Engineer: The target is a DUF3343 domain-containing protein from a Spirochaetota bacterium: MNYYLLLLPSVHDVMKAEKILLNAGVNLNVIATPREISHNCGVVIRFESSNLHKLLALLEELPVEKKVFKKVDDNVYVEVIQE

The starting design is this nanobody: QVQLQESGGGLVQAGGSLRLSCAASGSNFRILSMGWYRQAPGKEREFVAGIEDDGSTDYADSVKGRFTISRDNAKNTVYLQMNSLKPEDTAVYYCAVLALRPPSSGGRLLKAYYYWGQGTQVTVSS

Co-folded model of the target and the binder:
Amino acid sequence: MNYYLLLLPSVHDVMKAEKILLNAGVNLNVIATPREISHNCGVVIRFESSNLHKLLALLEELPVEKKVFKKVDDNVYVEVIQE
Amino acid sequence: QVQLQESGGGLVQAGGSLRLSCAASGSNFRILSMGWYRQAPGKEREFVAGIEDDGSTDYADSVKGRFTISRDNAKNTVYLQMNSLKPEDTAVYYCAVLALRPPSSGGRLLKAYYYWGQGTQVTVSS
Repeated sequence: MNYYLLLLPSVHDVMKAEKILLNAGVNLNVIATPREISHNCGVVIRFESSNLHKLLALLEELPVEKKVFKKVDDNVYVEVIQE
Repeated sequence: QVQLQESGGGLVQAGGSLRLSCAASGSNFRILSMGWYRQAPGKEREFVAGIEDDGSTDYADSVKGRFTISRDNAKNTVYLQMNSLKPEDTAVYYCAVLALRPPSSGGRLLKAYYYWGQGTQVTVSS
């Protein structure tokens, strides 16, 4: 099963992003950050939408660093480079 | 580098059909996601349809039931079958591809990049 992960700098940012996305009807889960990903925050937002650009547009009101990863194989994540 | 070749746009009467194609070519890449976006004059570019490497699909509400996205992995080509076309479907349609390139520079980080086509015009007359 393929999915995307949204990494944010803090748990506070994750909670704010979750609220914005749920209000817009985005199907998501908050999960523990996989150990394969180097990060400062232990939780990430998991989502399965192929419309990453819509998700990021919804989060423009949250002006923090955002990193996106895609699961490509078991325990293999790749960073999706924006811009 | 990944190059995208879009085709299939044109002028069609309302209620008609068109099929868009986008072929991805280049060296040493793995396609993770393919999709279609559109931009009408004076409007922002909007998502139309996407297909992931596991075959799962997603559609904008405005096209669901009328448009079908599919891919041919042997040809690295994505298709958008557009049925029951309406004048409000008039736009430039853009192919977008998320592609993984192997780390050829000795780096250990796996990165995927978006590539965009130049767009193909679809015009639906009433």

How does it sit?

Analyst: CDR3 runs along a target strand, pairing backbones with Glu79 and Ile81 and covering Val78 and Val80. CDR1 rests on the target's Lys70 and Val72, CDR2 forms salt bridges to that lysine, and the framework meets the target's helical His53. Numbering is sequential along each chain. All structures here are modelled, so read every effect on binding as a prediction.

Engineer: What do p.Glu52Tyr and p.Asp54Asn in CDR2 do?

Analyst: The candidate is expected to be a much weaker binder. Glu52 has a hydrogen bond to the target's Tyr4 and a salt bridge to Lys70, while Asp54 only grazes the target. No reliable pose emerges afterwards. Losing the bridge may matter, but the changes aren't separated.

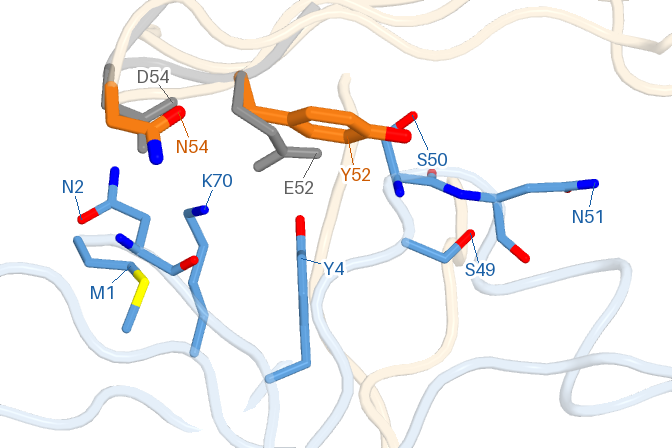
p.Glu52Tyr and p.Asp54Asn overlaid on the earlier pose, with old side chains gray, new ones orange and target residues, including Asn2, Tyr4 and Lys70, blue. These views use one predicted model apiece and draw its polar contacts as dashes; the description keeps to bonds found in a majority of the models.

Engineer: And p.Leu110Lys in CDR3?

Analyst: Expect a weaker binder. Like leucine, lysine touches the target's Val78 and bonds through its backbone to Glu79, but a charged residue is probably a poorer partner for valine. The binder's Asp53 also loses its hydrogen bond to the target's Asn2.

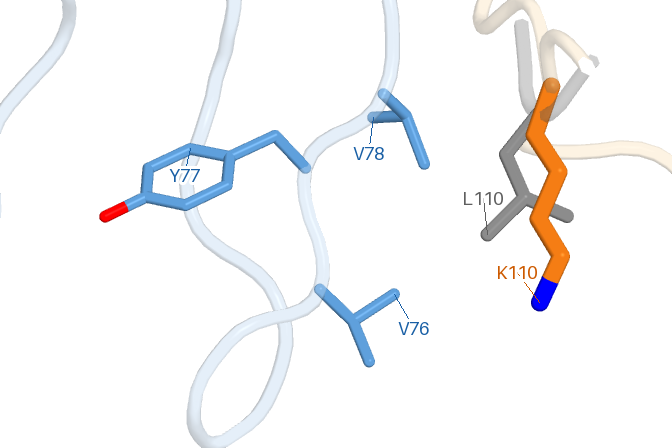
p.Leu110Lys beside target Val76, Tyr77 and Val78.

Engineer: How about p.Leu32Val in CDR1 with p.Leu98Trp in CDR3?

Analyst: A far weaker binder is predicted. Leu32 lies against the target's Lys70 and Val72, and Leu98 against Val80. Shrinking one while enlarging the other may spoil the fit, though the candidate has no dependable pose to inspect.

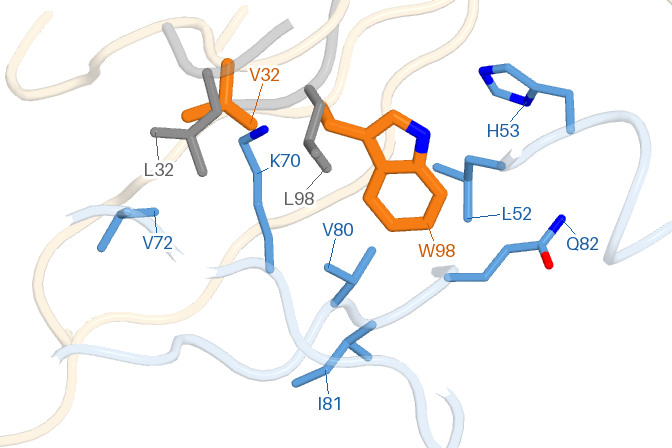
p.Leu32Val and p.Leu98Trp with target Lys70, Val72 and Val80.

Engineer: What of p.Leu110Tyr and p.Tyr114Pro, both in CDR3?

Analyst: Together they are expected to make a weaker binder. The pose shifts, and Tyr110 keeps the target's Val78 but lacks the backbone bond to Glu79. Position 114 leaves the target's Leu52, His53 and Val80 for Ile81 and Glu83. Proline restricts the backbone and could disturb strand pairing, but either change may contribute.

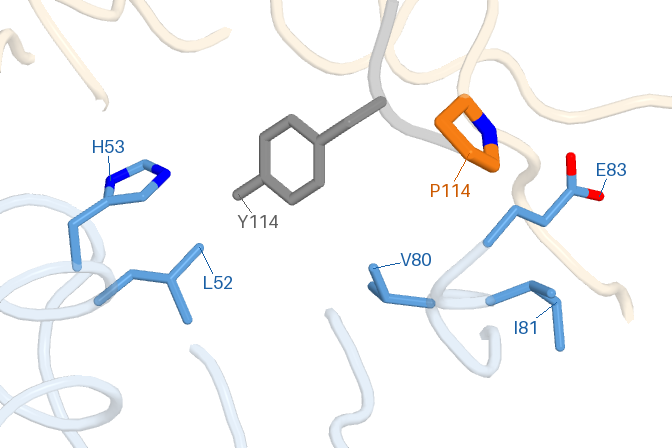
p.Tyr114Pro with target Leu52, His53, Val80, Ile81 and Glu83.

Engineer: Suppose we combine p.Glu52Asp in CDR2 with p.Ala112Tyr in CDR3?

Analyst: That is predicted to be a much weaker binder. Ala112 pairs its backbone with the target's Glu79 and Ile81, where a ring might not fit, and aspartate has less reach toward Tyr4 and Lys70. Without a credible new pose, both remain guesses.

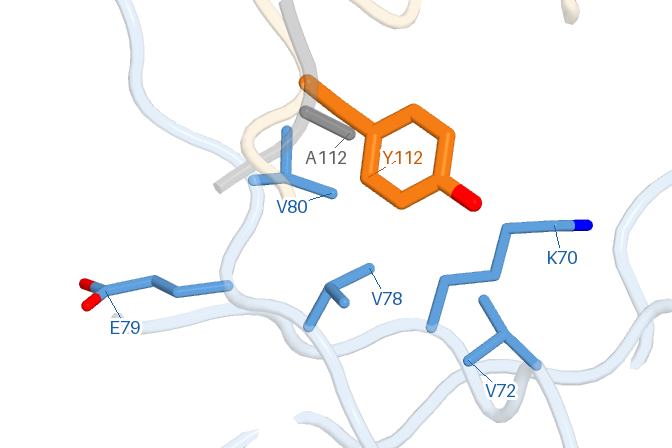
p.Ala112Tyr with target Val78, Glu79 and Val80.

Engineer: What about p.Ser56Arg in CDR2 and p.Tyr113Arg in CDR3?

Analyst: This candidate is expected to be a stronger binder and becomes the running best, with both changes kept. Arg113 preserves tyrosine's contact with the target's Ile81 and adds a salt bridge to Glu83. Ser56 has no lasting contact, whereas Arg56 brushes the target's Met1 and Glu48. Positive charge near those acids plausibly helps, but neither arginine can take sole credit.

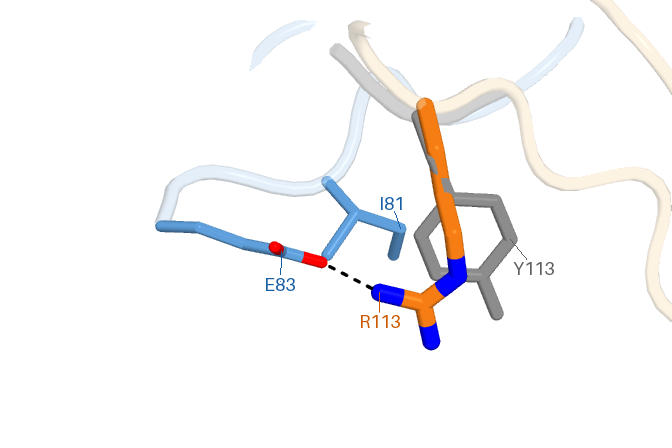
p.Tyr113Arg beside target Ile81 and Glu83.

Engineer: And adding p.Asp58Glu in CDR2?

Analyst: A stronger binder is expected, so Glu58 joins the arginines in the running best. Aspartate hydrogen-bonds to the target's Ser49 and the Ser50 backbone. Glutamate, one carbon longer, lies along Ser50 to His53, bonding to His53 and the backbone of Leu52, His53 and Lys54. It appears to cap the start of the helix, where free backbone NH groups welcome a carboxylate. The gain comes even though the binder's Arg113 loses its salt bridge.

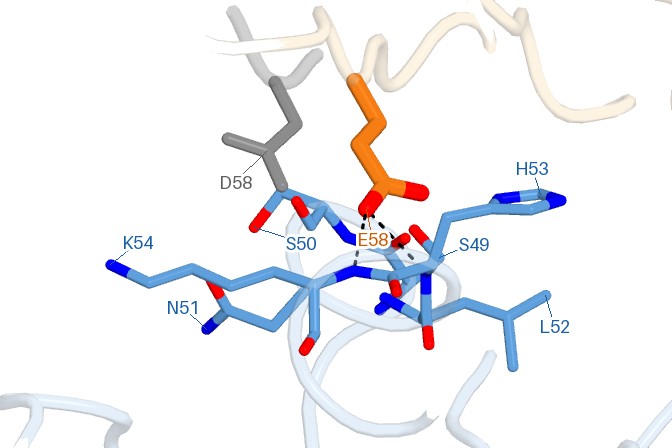
p.Asp58Glu with target residues Ser49 through Lys54.

Engineer: What does p.Ala112Trp do in CDR3?

Analyst: On its own, it yields what is predicted to be a far weaker binder. Alanine's backbone pairs with the target's Glu79 and Ile81, but with tryptophan no trustworthy pose is found. As with tyrosine here, I infer that the close strand pairing leaves too little room.

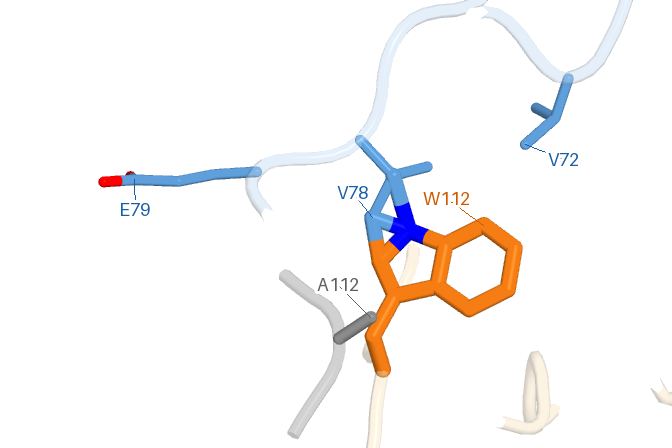
p.Ala112Trp near target Val72, Val78 and Glu79.

Engineer: How do p.Glu52Gln in CDR2 and p.Leu110Ile in CDR3 fare?

Analyst: They should give a weaker binder than the running best, going by the prediction. Gln52 still bonds to the target's Tyr4, but the Lys70 salt bridge becomes a hydrogen bond. Ile110 keeps leucine's contacts. The lost charge is the visible suspect, though isoleucine's branching could also matter.

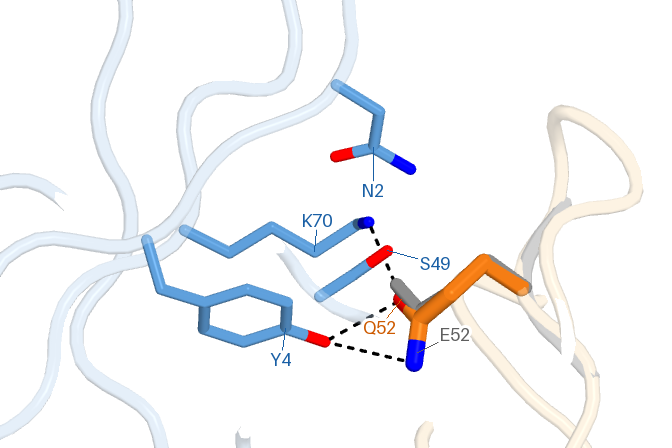
p.Glu52Gln with target Asn2, Tyr4, Ser49 and Lys70.

Engineer: And p.Asp54Tyr with p.Thr57Ser, both in CDR2?

Analyst: The expectation is a weaker binder. Aspartate only skims the target's Asn2, while tyrosine rests on it and bonds to its backbone. Ser57 gives up threonine's faint touch on the target's Ser50, and neighbouring contacts reshuffle. These contacts don't clearly explain the decline.

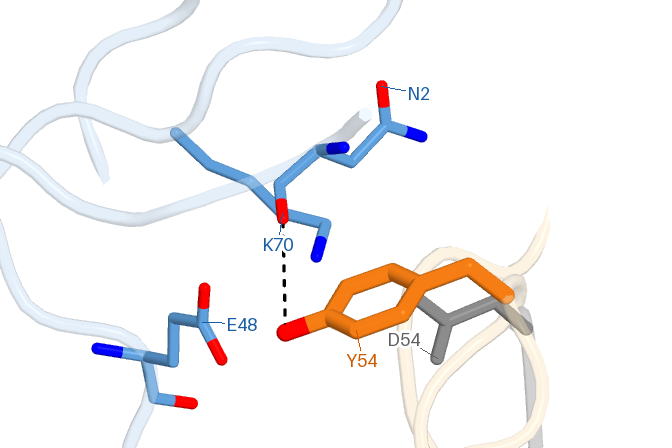
p.Asp54Tyr near target Asn2, Glu48 and Lys70.

Engineer: What happens with p.Arg56Asp and p.Glu58Asn in CDR2?

Analyst: The pair is expected to produce a weaker binder. In the running best, Arg56 bonds to the backbone of the target's Asn2, which Asp56 merely grazes. Asn58, shorter and neutral, loses glutamate's hydrogen bonds to the target helix. Either loss could be responsible.

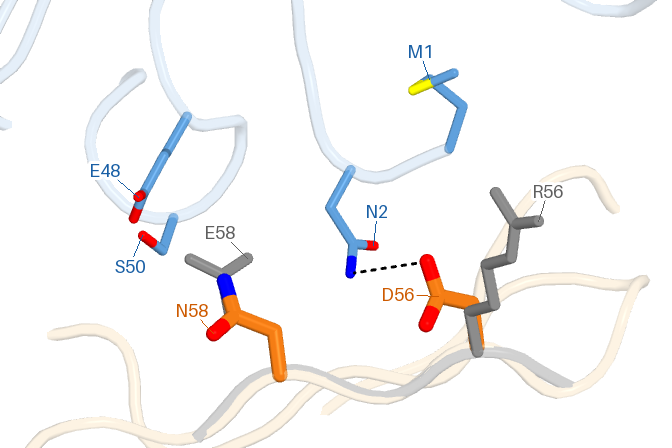
p.Arg56Asp and p.Glu58Asn, with the old binder overlaid on the new pose, near target Met1, Asn2, Glu48 and Ser50.

Engineer: How about p.Leu98Gly and p.Lys111Arg in CDR3?

Analyst: A much weaker binder is expected. Leu98 covers the target's Val80 and Lys111 leans on Ile81, but the candidate settles into no reliable pose. Glycine removes a hydrophobic side chain and loosens the loop, making it the likelier cause, though this isn't isolated.

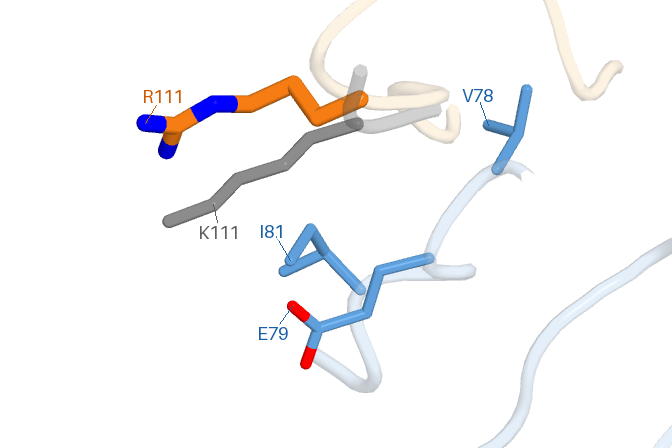
p.Lys111Arg overlaid on the earlier pose, beside target Val78, Glu79 and Ile81.

Engineer: And p.Lys111Tyr alone, in the same loop?

Analyst: It is predicted to be a weaker binder. Tyrosine keeps the target's Ile81 and also touches Glu79, so contacts alone don't explain it. Lysine's charge may suit this acidic strand, although the arginine candidate, with its second change, can't confirm that.

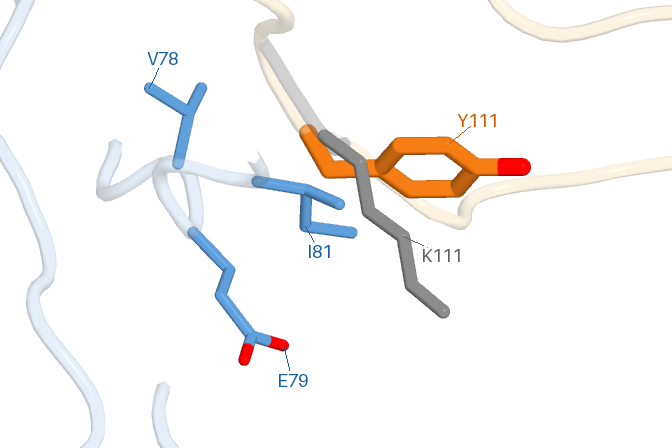
p.Lys111Tyr beside target Val78, Glu79 and Ile81.

Engineer: What about p.Asp53Asn in CDR2 with p.Tyr114Ile in CDR3?

Analyst: This one is expected to be a far weaker binder. Neutral Asn53 drops the salt bridge to the target's Lys70. Ile114 settles on the target's Val80, which tyrosine only brushes in the running best, while CDR1's Arg30 loses its bonds to the target's Val72 and Asp73. The missing charge may unsettle that side, but the changes share the result.

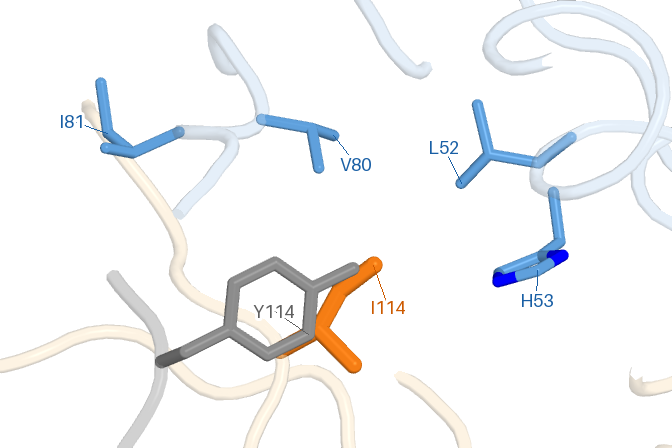
p.Tyr114Ile with target Leu52, His53, Val80 and Ile81.

Engineer: What does p.Leu32Gln do in CDR1?

Analyst: It makes for a much weaker binder, as modelled. Glutamine touches the target's Lys70 and Val72 just as leucine does, but a polar amide probably suits valine and lysine's hydrocarbon stem poorly. The binder's Arg30 also loses its bond to the Val72 backbone.

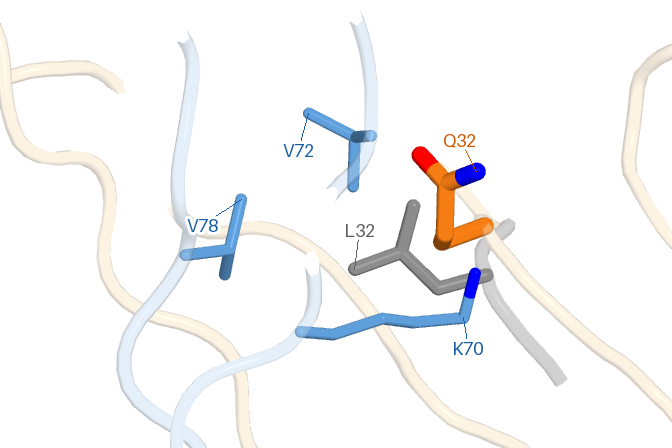
p.Leu32Gln with target Lys70, Val72 and Val78.

Engineer: And p.Glu58Thr in CDR2?

Analyst: Expect a far weaker binder than the running best. Glutamate's bonds to the target helix disappear, and threonine only grazes Ser49 and Ser50. The binder's Phe47 also leaves the target's His53. Like aspartate and asparagine, threonine seems too short to cap the helix.

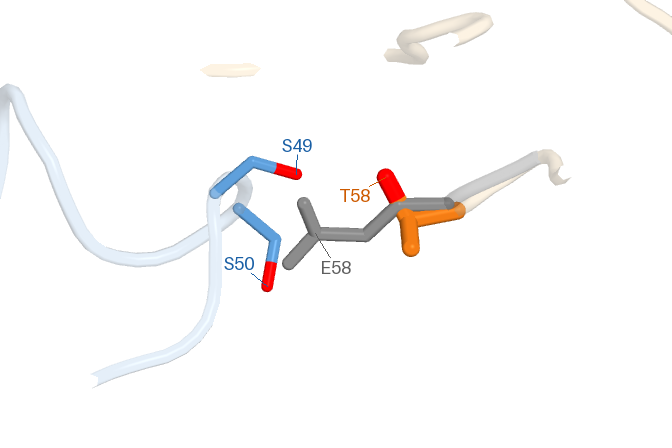
p.Glu58Thr, with the old binder overlaid on the new pose, near target Ser49 and Ser50.

Engineer: Which design is best overall?

Analyst: The one carrying p.Ser56Arg, p.Asp58Glu and p.Tyr113Arg. Its modelled interface is confident, and it is expected to be a much stronger binder than the start: QVQLQESGGGLVQAGGSLRLSCAASGSNFRILSMGWYRQAPGKEREFVAGIEDDGRTEYADSVKGRFTISRDNAKNTVYLQMNSLKPEDTAVYYCAVLALRPPSSGGRLLKARYYWGQGTQVTVSS

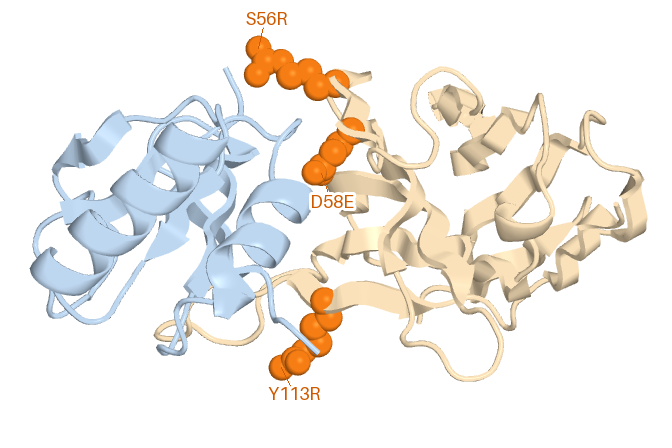
The whole final complex, target pale blue and binder pale orange, with side chains that differ from the start as orange spheres.

Engineer: So what does this target want from a binder?

Analyst: The predictions favor glutamate at binder position 58, long enough to reach the helix at the target's Leu52 to Lys54. They favor leucines at 32 and 110 against the target's Val72 and Val78, and CDR3 backbone pairing with Glu79 and Ile81, with a small alanine at 112 and lysine at 111.

Less certainly, since the evidence comes from paired changes, they favor the binder's Glu52 and Asp53 facing the target's Lys70, leucine at 98 over Val80, and arginines at 56 and 113. They argue against shortening 58, putting bulk at 112, or placing polar groups on the valines. An added contact does not by itself mean stronger predicted binding.